Q: The target is a DUF1364 domain-containing protein from Gilliamella: MMIKQVIYRNSKWLDAVKSIEYCVLCGCYCQTQPAHRNEGKGMGMKTDDCACAALCNQCHYQIDNGKELTREERRILLDKAIVLTIIQLARRGKIGVMKA

The starting binder is a nanobody, numbered sequentially along its chain: EVQLVESGGGLVEAGGSLRLSCVASGLPSSINELAWFRQVPGQEREFVSHIVWLIGVSYYADSVKGRFTISRDNAKNAMYLQMNELKPDDTAVYYCAASSELGLARGGGVLPDFWGQGTQVTVSS

Folding the sequences together gives this model.
């Protein structure tokens, strides 16, 4: 039986991302914000909450609005940042695999 | 073949300025960061500054913030480090480095993939 695909929404996931005290792209100490993946969604909609990166305002702005970036370049950088964020969440014990 | 070639090092009096250059060739498209590190003999290499190459966002070690400025010239595949208000403590061999990983500023086992040969900076009192 196929499970119906539903966009993952979890405010606790986003709170955990905000608890990371530095930007995973540039390394600055800051209050990070969750930067959602842009691919796989309609215009104006955010992707799954688990597909976000802990970024400072400057890096988030440049990924969204950087004049020299192609769509593919933005995608590559953001995906790497998302992976780094997931690694941090796991290392800090914020996420894990549930036992049956 | 990846090559990182530094230049611009030398002897300068305290309070003076130097501009280091790093010209890169053969960088794979997977490279995300270029960085400057420095090393005093008998010590580990120390992070100085990096630039997230595609977006031009930079970060500096606290010891150099406000005095050093990293920049890039994509047309020349070049990165620069403008060093102002130099102090004797800034004396070191400065290395250009390139990484396919992100997070060089935070350590945590992230090491650059490629290193230049280094350029000596000596700041006299």
């Amino acid at each position: 039986m196929m499970i119906k695909q539903v966009i993952y929404r979890n405010s606790k996931w986003l709170d955990a991302v905000k608890s990371i005290e530095y930007c995973v792209l540039c390394g600055c100490y800051c209050q990070t914000q969750p930067a959602h993946r842009n691919e796989g969604k309609g215009m104006g909609m955010k992707t799954d909450d688990c597909a976000c990166a802990a970024l400072c305002n400057q890096c988030h702005y440049q990924i969204d609005n950087g004049k020299e970036l192609t769509r593919e370049e933005r995608r590559i950088l953001l995906d790497k940042a998302i992976v780094l964020t997931i690694i941090q969440l796991a290392r800090r014990g914020k996420i894990g695999v549930m036992k049956a | 073949e990846v090559q990182l070639v530094e230049s611009g090092g030398g002897l300068v009096e305290a309070g003076g300025s130097l501009r280091l250059s790093c010209v890169a060739s053969g960088l794979p498209s997977s490279i995300n960061e270029l960085a400057w590190f420095r090393q005093v003999p008998g010590q580990e290499r120390e992070f100085v500054s990096h630039i997230v190459w595609l977006i031009g966002v930079s970060y500096y070690a606290d010891s150099v913030k406000g005095r050093f400025t990293i920049s890039r010239d994509n047309a020349k595949n070049a990165m620069y480090l403008q060093m102002n208000e130099l102090k004797p403590d800034d004396t070191a061999v400065y290395y250009c480095a390139a990484s396919s990983e992100l997070g060089l500023a935070r350590g945590g086992g992230v090491l650059p993939d490629f290193w230049g040969q280094g350029t000596q900076v000596t700041v006299s009192s």

A: Every structure and effect described here is a computed prediction, unverified by measurement.

Q: Would histidine in place of the binder's Ala105 tighten or loosen the grip on the target?

A: Neither, the predictions suggest. This CDR3 alanine only grazes the target's Cys26 and Gly27. Histidine rests against Gly27 and hydrogen-bonds to its backbone, yet brings no clear gain, so alanine stays.

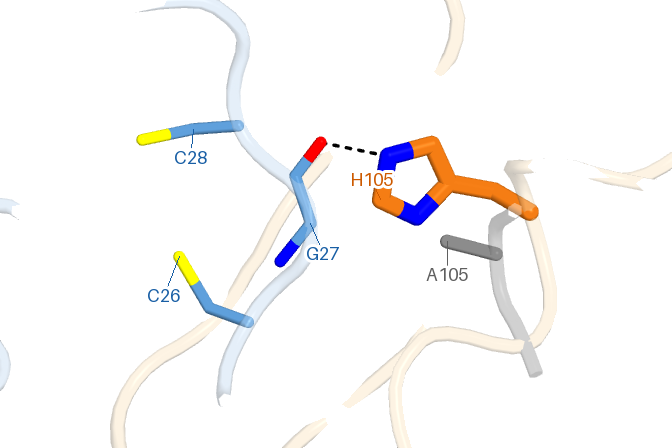
Histidine (orange) in place of Ala105 (gray), with the target's Cys26, Gly27 and Cys28 in blue. In every panel, a dashed line is a polar contact in that particular model; some don't hold up in repeat predictions, and the text doesn't count them.

Q: If we introduced arginine in place of Ile55, should we expect the binder to improve?

A: No, expect a decline. This CDR2 isoleucine nestles against the target's Cys59, Gln62 and Leu69. The arginine variant cannot be placed reliably, so its contacts are unknown, but a long, charged side chain may suit this partly hydrophobic patch poorly.

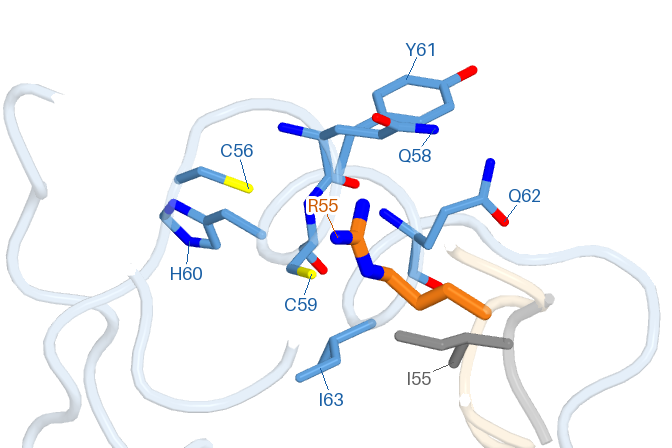
Arginine in place of Ile55, overlaid on the parent's pose, near the target's Gln58, Cys59 and Gln62.

Q: With tyrosine in place of Ile55, would you call the result a stronger or weaker binder?

A: Weaker, as predicted, and again without a trustworthy binding position. Tyrosine is uncharged, so excess size may be the problem both replacements share. Isoleucine stays.

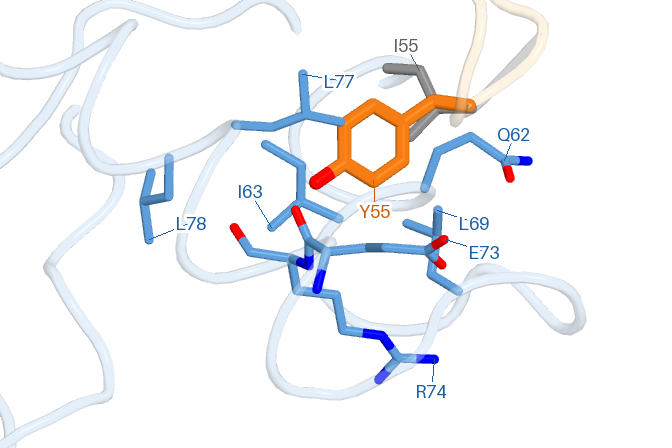
Tyrosine in place of Ile55, overlaid on the parent's pose, near the target's Gln62, Leu69 and Leu77.

Q: Would leucine in place of Tyr59 tighten or loosen the grip?

A: Tighten it, by prediction. In CDR2, tyrosine lies across the target's Cys26, Gly27 and Cys28, while leucine meets only Gly27 and Cys28. A smaller aliphatic side chain may fit this loop more comfortably, even though it touches less. This variant becomes the parent.

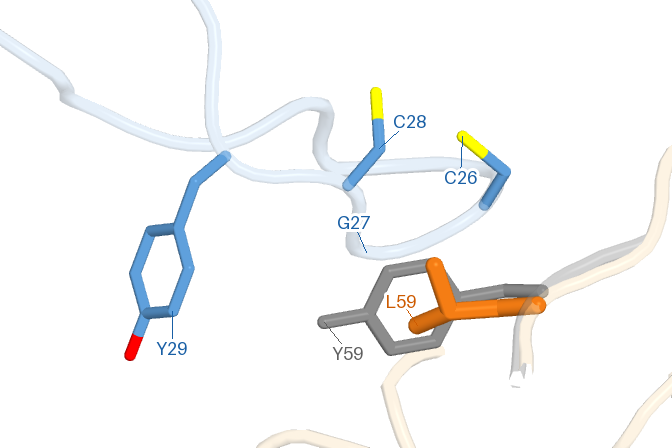
Leucine in place of Tyr59, beside the target's Cys26, Gly27 and Cys28.

Q: Should we expect improvement from phenylalanine in place of Leu102?

A: Yes, improvement is expected. This CDR3 leucine sits against the target's Leu25, Lys80 and Leu84. Phenylalanine keeps those partners and reaches Leu77 too, although the binder's Leu54 loses touch with the target's Glu73. The ring probably fills this hydrophobic patch better, and it is carried forward.

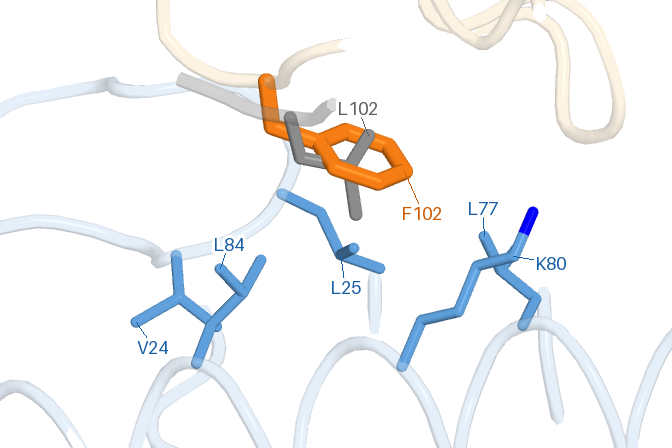
Phenylalanine in place of Leu102, among the target's Leu25, Leu77, Lys80 and Leu84.

Q: Would leucine in place of Val57 make a stronger or weaker binder?

A: Much weaker, in the prediction. This CDR2 valine touches the target's Cys26, Gln58, Cys59 and Gln62, of which leucine keeps only Gln58 and Cys59. The binder's Ile55 also loses the target's Cys59 and Leu69, while its Leu54 gains the target's Leu77. The longer side chain seems to disturb a close fit, so valine stays.

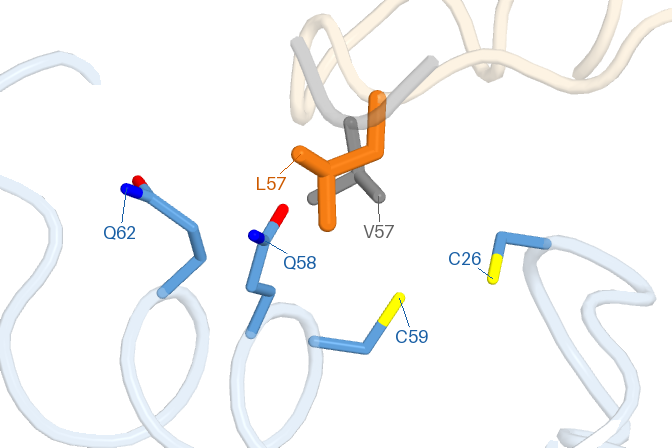
Leucine in place of Val57, with the target's Cys26, Gln58, Cys59 and Gln62.

Q: Would threonine in place of Val52 tighten or loosen the grip?

A: Loosen it greatly, by prediction. Valine, also in CDR2, presses against the target's Cys26, and the threonine variant has no dependable placement. The side chains are similar in shape, so the likely cost is putting a hydroxyl into a nonpolar contact. Valine stays.

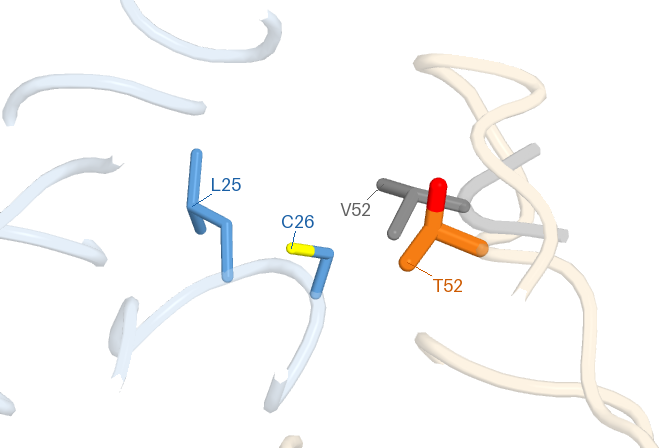
Threonine in place of Val52, near the target's Leu25 and Cys26.

Q: If we introduced aspartate in place of Glu33, should we expect improvement?

A: No, expect no meaningful change. This CDR1 glutamate just brushes the target's Leu25, and the shorter aspartate makes no consistent contact. Elsewhere, the binder's Leu54 regains the target's Glu73, and its Arg106 gains hydrogen bonds to the target's Tyr29 and Gly27 backbone, without evident benefit. The parent is unchanged.

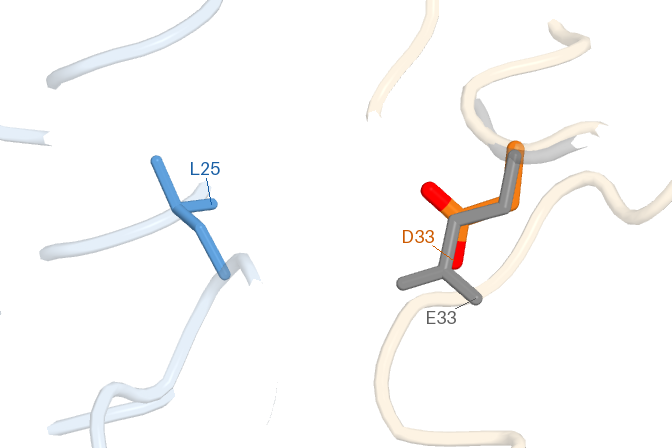
Aspartate in place of Glu33, near the target's Leu25.

Q: With methionine in place of Asn32, is the binder stronger or weaker?

A: Stronger, as modelled. In the parent, this CDR1 asparagine hydrogen-bonds to the target's Lys80. Methionine lies against that lysine instead, plausibly along its hydrocarbon stem. The binder's Leu54 gains the target's Glu73 and Leu77, while its Ile55 and Phe102 lose Leu77 and its Val57 loses the target's Gln62, so the benefit may not be purely local. This is the new parent.

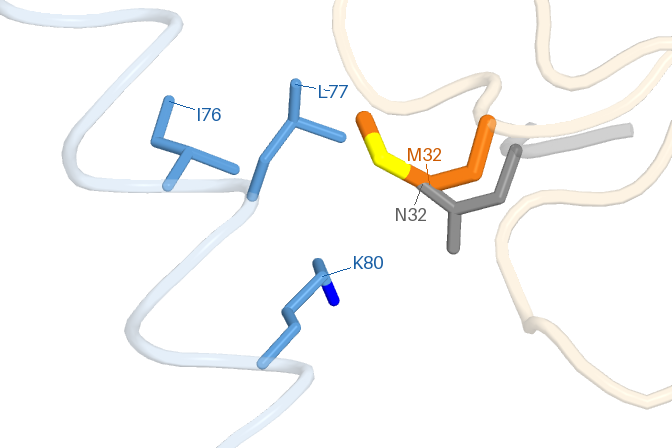
Methionine in place of Asn32, beside the target's Ile76, Leu77 and Lys80.

Q: Would isoleucine in place of Leu54 tighten or loosen the grip?

A: It is predicted to loosen it. This CDR2 leucine leans on the target's helix at Glu73 and Leu77. Isoleucine keeps both and adds the target's Leu69, so the contacts do not explain the decline. Leucine stays.

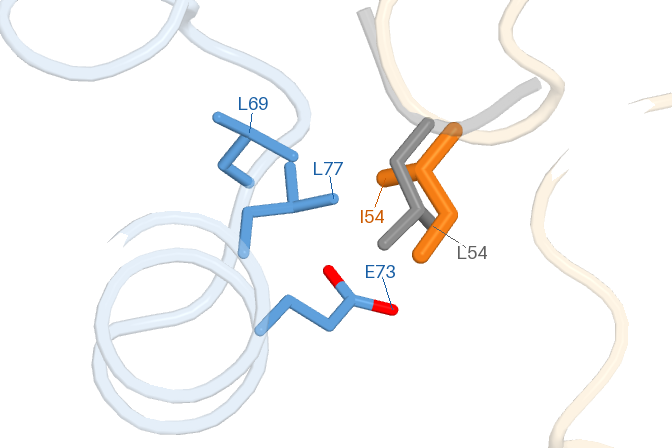
Isoleucine in place of Leu54, with the target's Leu69, Glu73 and Leu77.

Q: Should histidine in place of Arg106 improve the binder?

A: No, expect little difference. This CDR3 arginine lies against the target's Tyr22, Gly27 and Tyr29 and hydrogen-bonds to Tyr29. Histidine covers the same residues but bonds to the Gly27 backbone instead, apparently an even trade. Arginine stays.

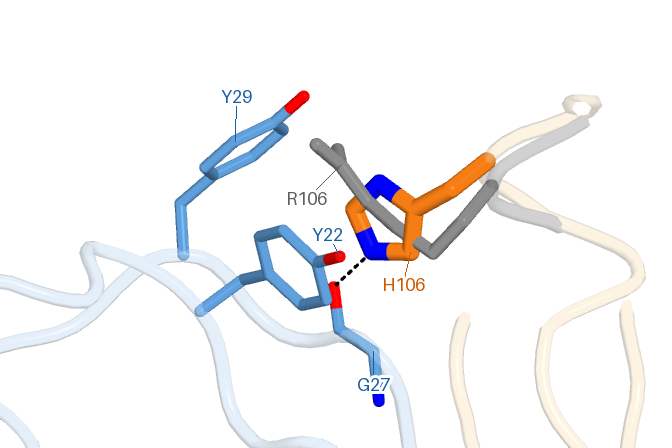
Histidine in place of Arg106, with the target's Tyr22, Gly27 and Tyr29.

Q: Would methionine in place of His50 give a stronger or weaker binder?

A: Neither; it is predicted to be comparable. This CDR2 histidine touches the target's Cys26 and hydrogen-bonds to its backbone. Methionine keeps the contact without the bond, suggesting that the bond is dispensable or that nonpolar packing compensates. Histidine stays.

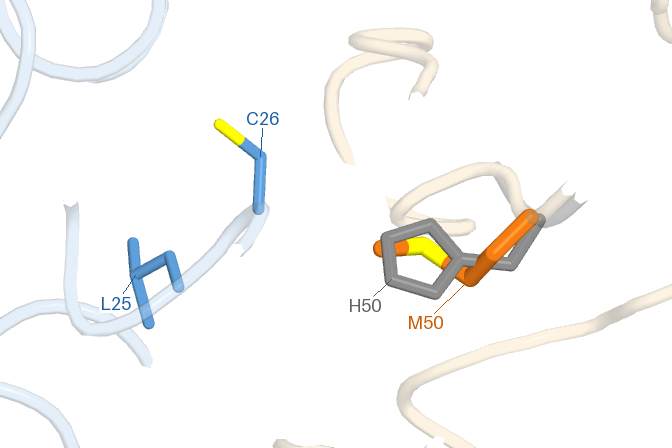
Methionine in place of His50, near the target's Leu25 and Cys26.

Q: Now that the parent carries Met32, would leucine in place of Val57 tighten or loosen the grip?

A: Loosen it, the prediction says, though less severely than before. Leucine again keeps the target's Gln58 and Cys59 but loses Cys26. That recurring loss suggests valine's shape is better at bridging the target's loop and helix, and valine stays.

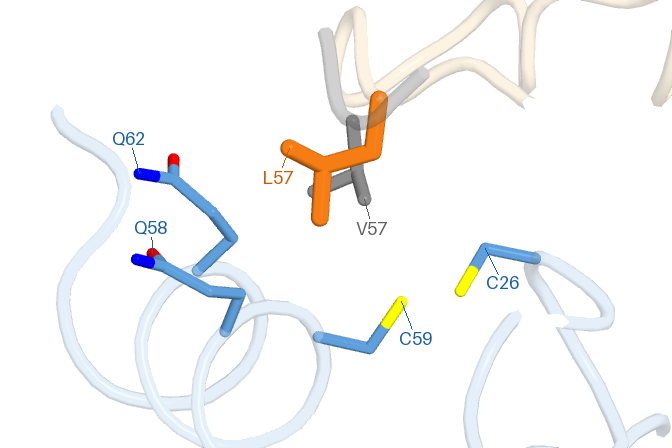
Leucine in place of Val57 in the Met32 parent, with the target's Cys26, Gln58, Cys59 and Gln62.

Q: If we introduced leucine in place of Met32, should we expect improvement?

A: No, expect a decline. Both side chains touch the target's Lys80, so the contacts offer no explanation. Perhaps flexible, unbranched methionine follows the lysine more closely than leucine can. Methionine stays.

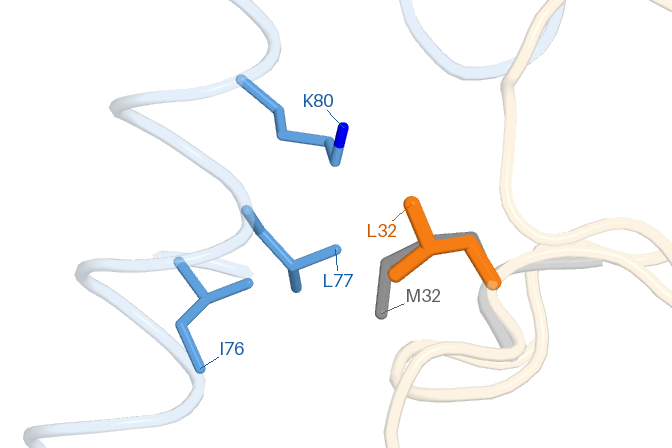
Leucine in place of Met32, beside the target's Ile76, Leu77 and Lys80.

Q: With glutamine in place of Arg106, would you call the binder stronger or weaker?

A: Neither; comparable in the prediction. Glutamine still rests on the target's Tyr22 and forms a hydrogen bond to the Gly27 backbone, but gives up arginine's packing against Gly27 and Tyr29 and its bond to Tyr29. Positive charge seems unnecessary here. The parent is unchanged.

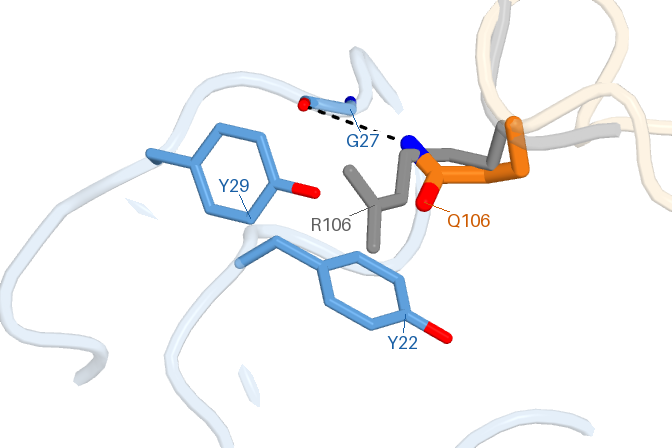
Glutamine in place of Arg106, with the target's Tyr22, Gly27 and Tyr29.

Q: Would tryptophan in place of Phe102 tighten or loosen the grip?

A: Loosen it sharply, as modelled. Tryptophan keeps the target's Leu25 and Leu84 but loses Lys80, and the binder's Arg106 comes away from the target's Tyr22. The double ring is probably too bulky and shifts CDR3. Phenylalanine stays.

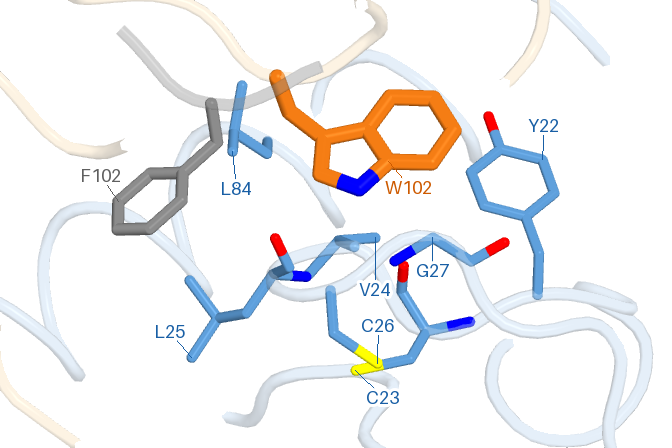
Tryptophan in place of Phe102, near the target's Tyr22, Leu25 and Leu84.

Q: Should we expect improvement from leucine in place of Phe102?

A: No, a decline is expected. Leucine touches the target's Leu25, Lys80 and Leu84, just as phenylalanine does in this parent. Phenylalanine's advantage therefore seems to lie in filling the space more fully, rather than in reaching an extra residue, and it is kept.

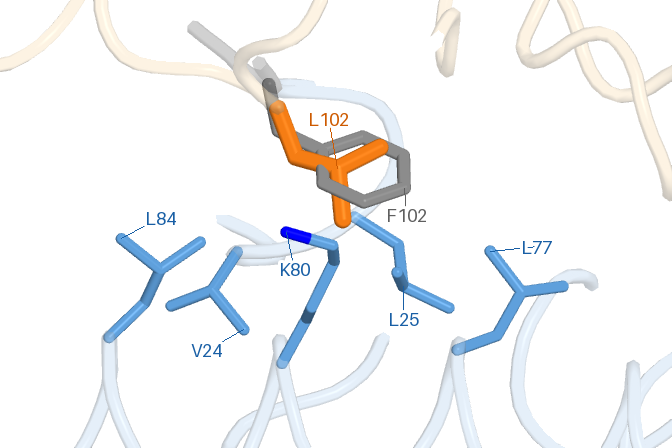
Leucine in place of Phe102, among the target's Leu25, Lys80 and Leu84.

Q: Which design comes out best overall?

A: The one with methionine in place of Asn32, leucine in place of Tyr59 and phenylalanine in place of Leu102. It is predicted to be far better than the start, though confidence in its interface is only moderate.

Its sequence is: EVQLVESGGGLVEAGGSLRLSCVASGLPSSIMELAWFRQVPGQEREFVSHIVWLIGVSLYADSVKGRFTISRDNAKNAMYLQMNELKPDDTAVYYCAASSEFGLARGGGVLPDFWGQGTQVTVSS

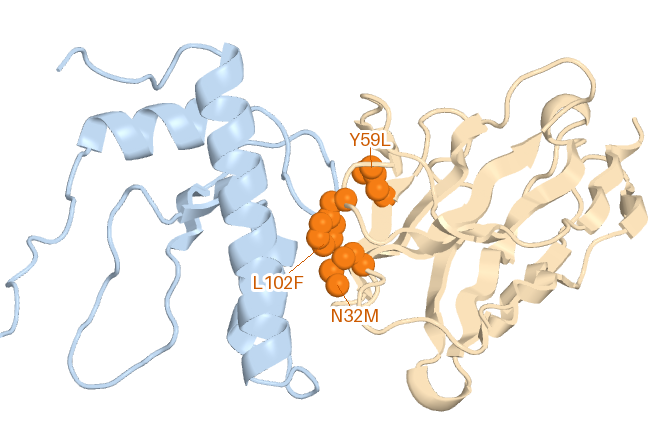
The final complex, with the target in pale blue, the binder in pale orange and the side chains that differ from the start as orange spheres.

Q: What does this target want from a binder?

A: The predictions favor nonpolar side chains of closely matched size. In CDR2, that means Val52 and Val57 against the target's Cys26, Leu59 over its Gly27 and Cys28, Ile55 among its Cys59, Gln62 and Leu69, and Leu54 against its Glu73 and Leu77. The target's Lys80 is best met by the binder's flexible Met32, and the patch it forms with Leu25 and Leu84 by the binder's Phe102. Binder positions 33, 50, 105 and 106 tolerate the substitutions tried, and adding or exchanging hydrogen bonds there brings no clear predicted gain.

On the binder, the predictions argue against a hydroxyl at 52, arginine or tyrosine at 55, and either a smaller leucine or a larger tryptophan at 102. They also disfavor seemingly mild changes of shape: leucine at 32 or 57, and isoleucine at 54.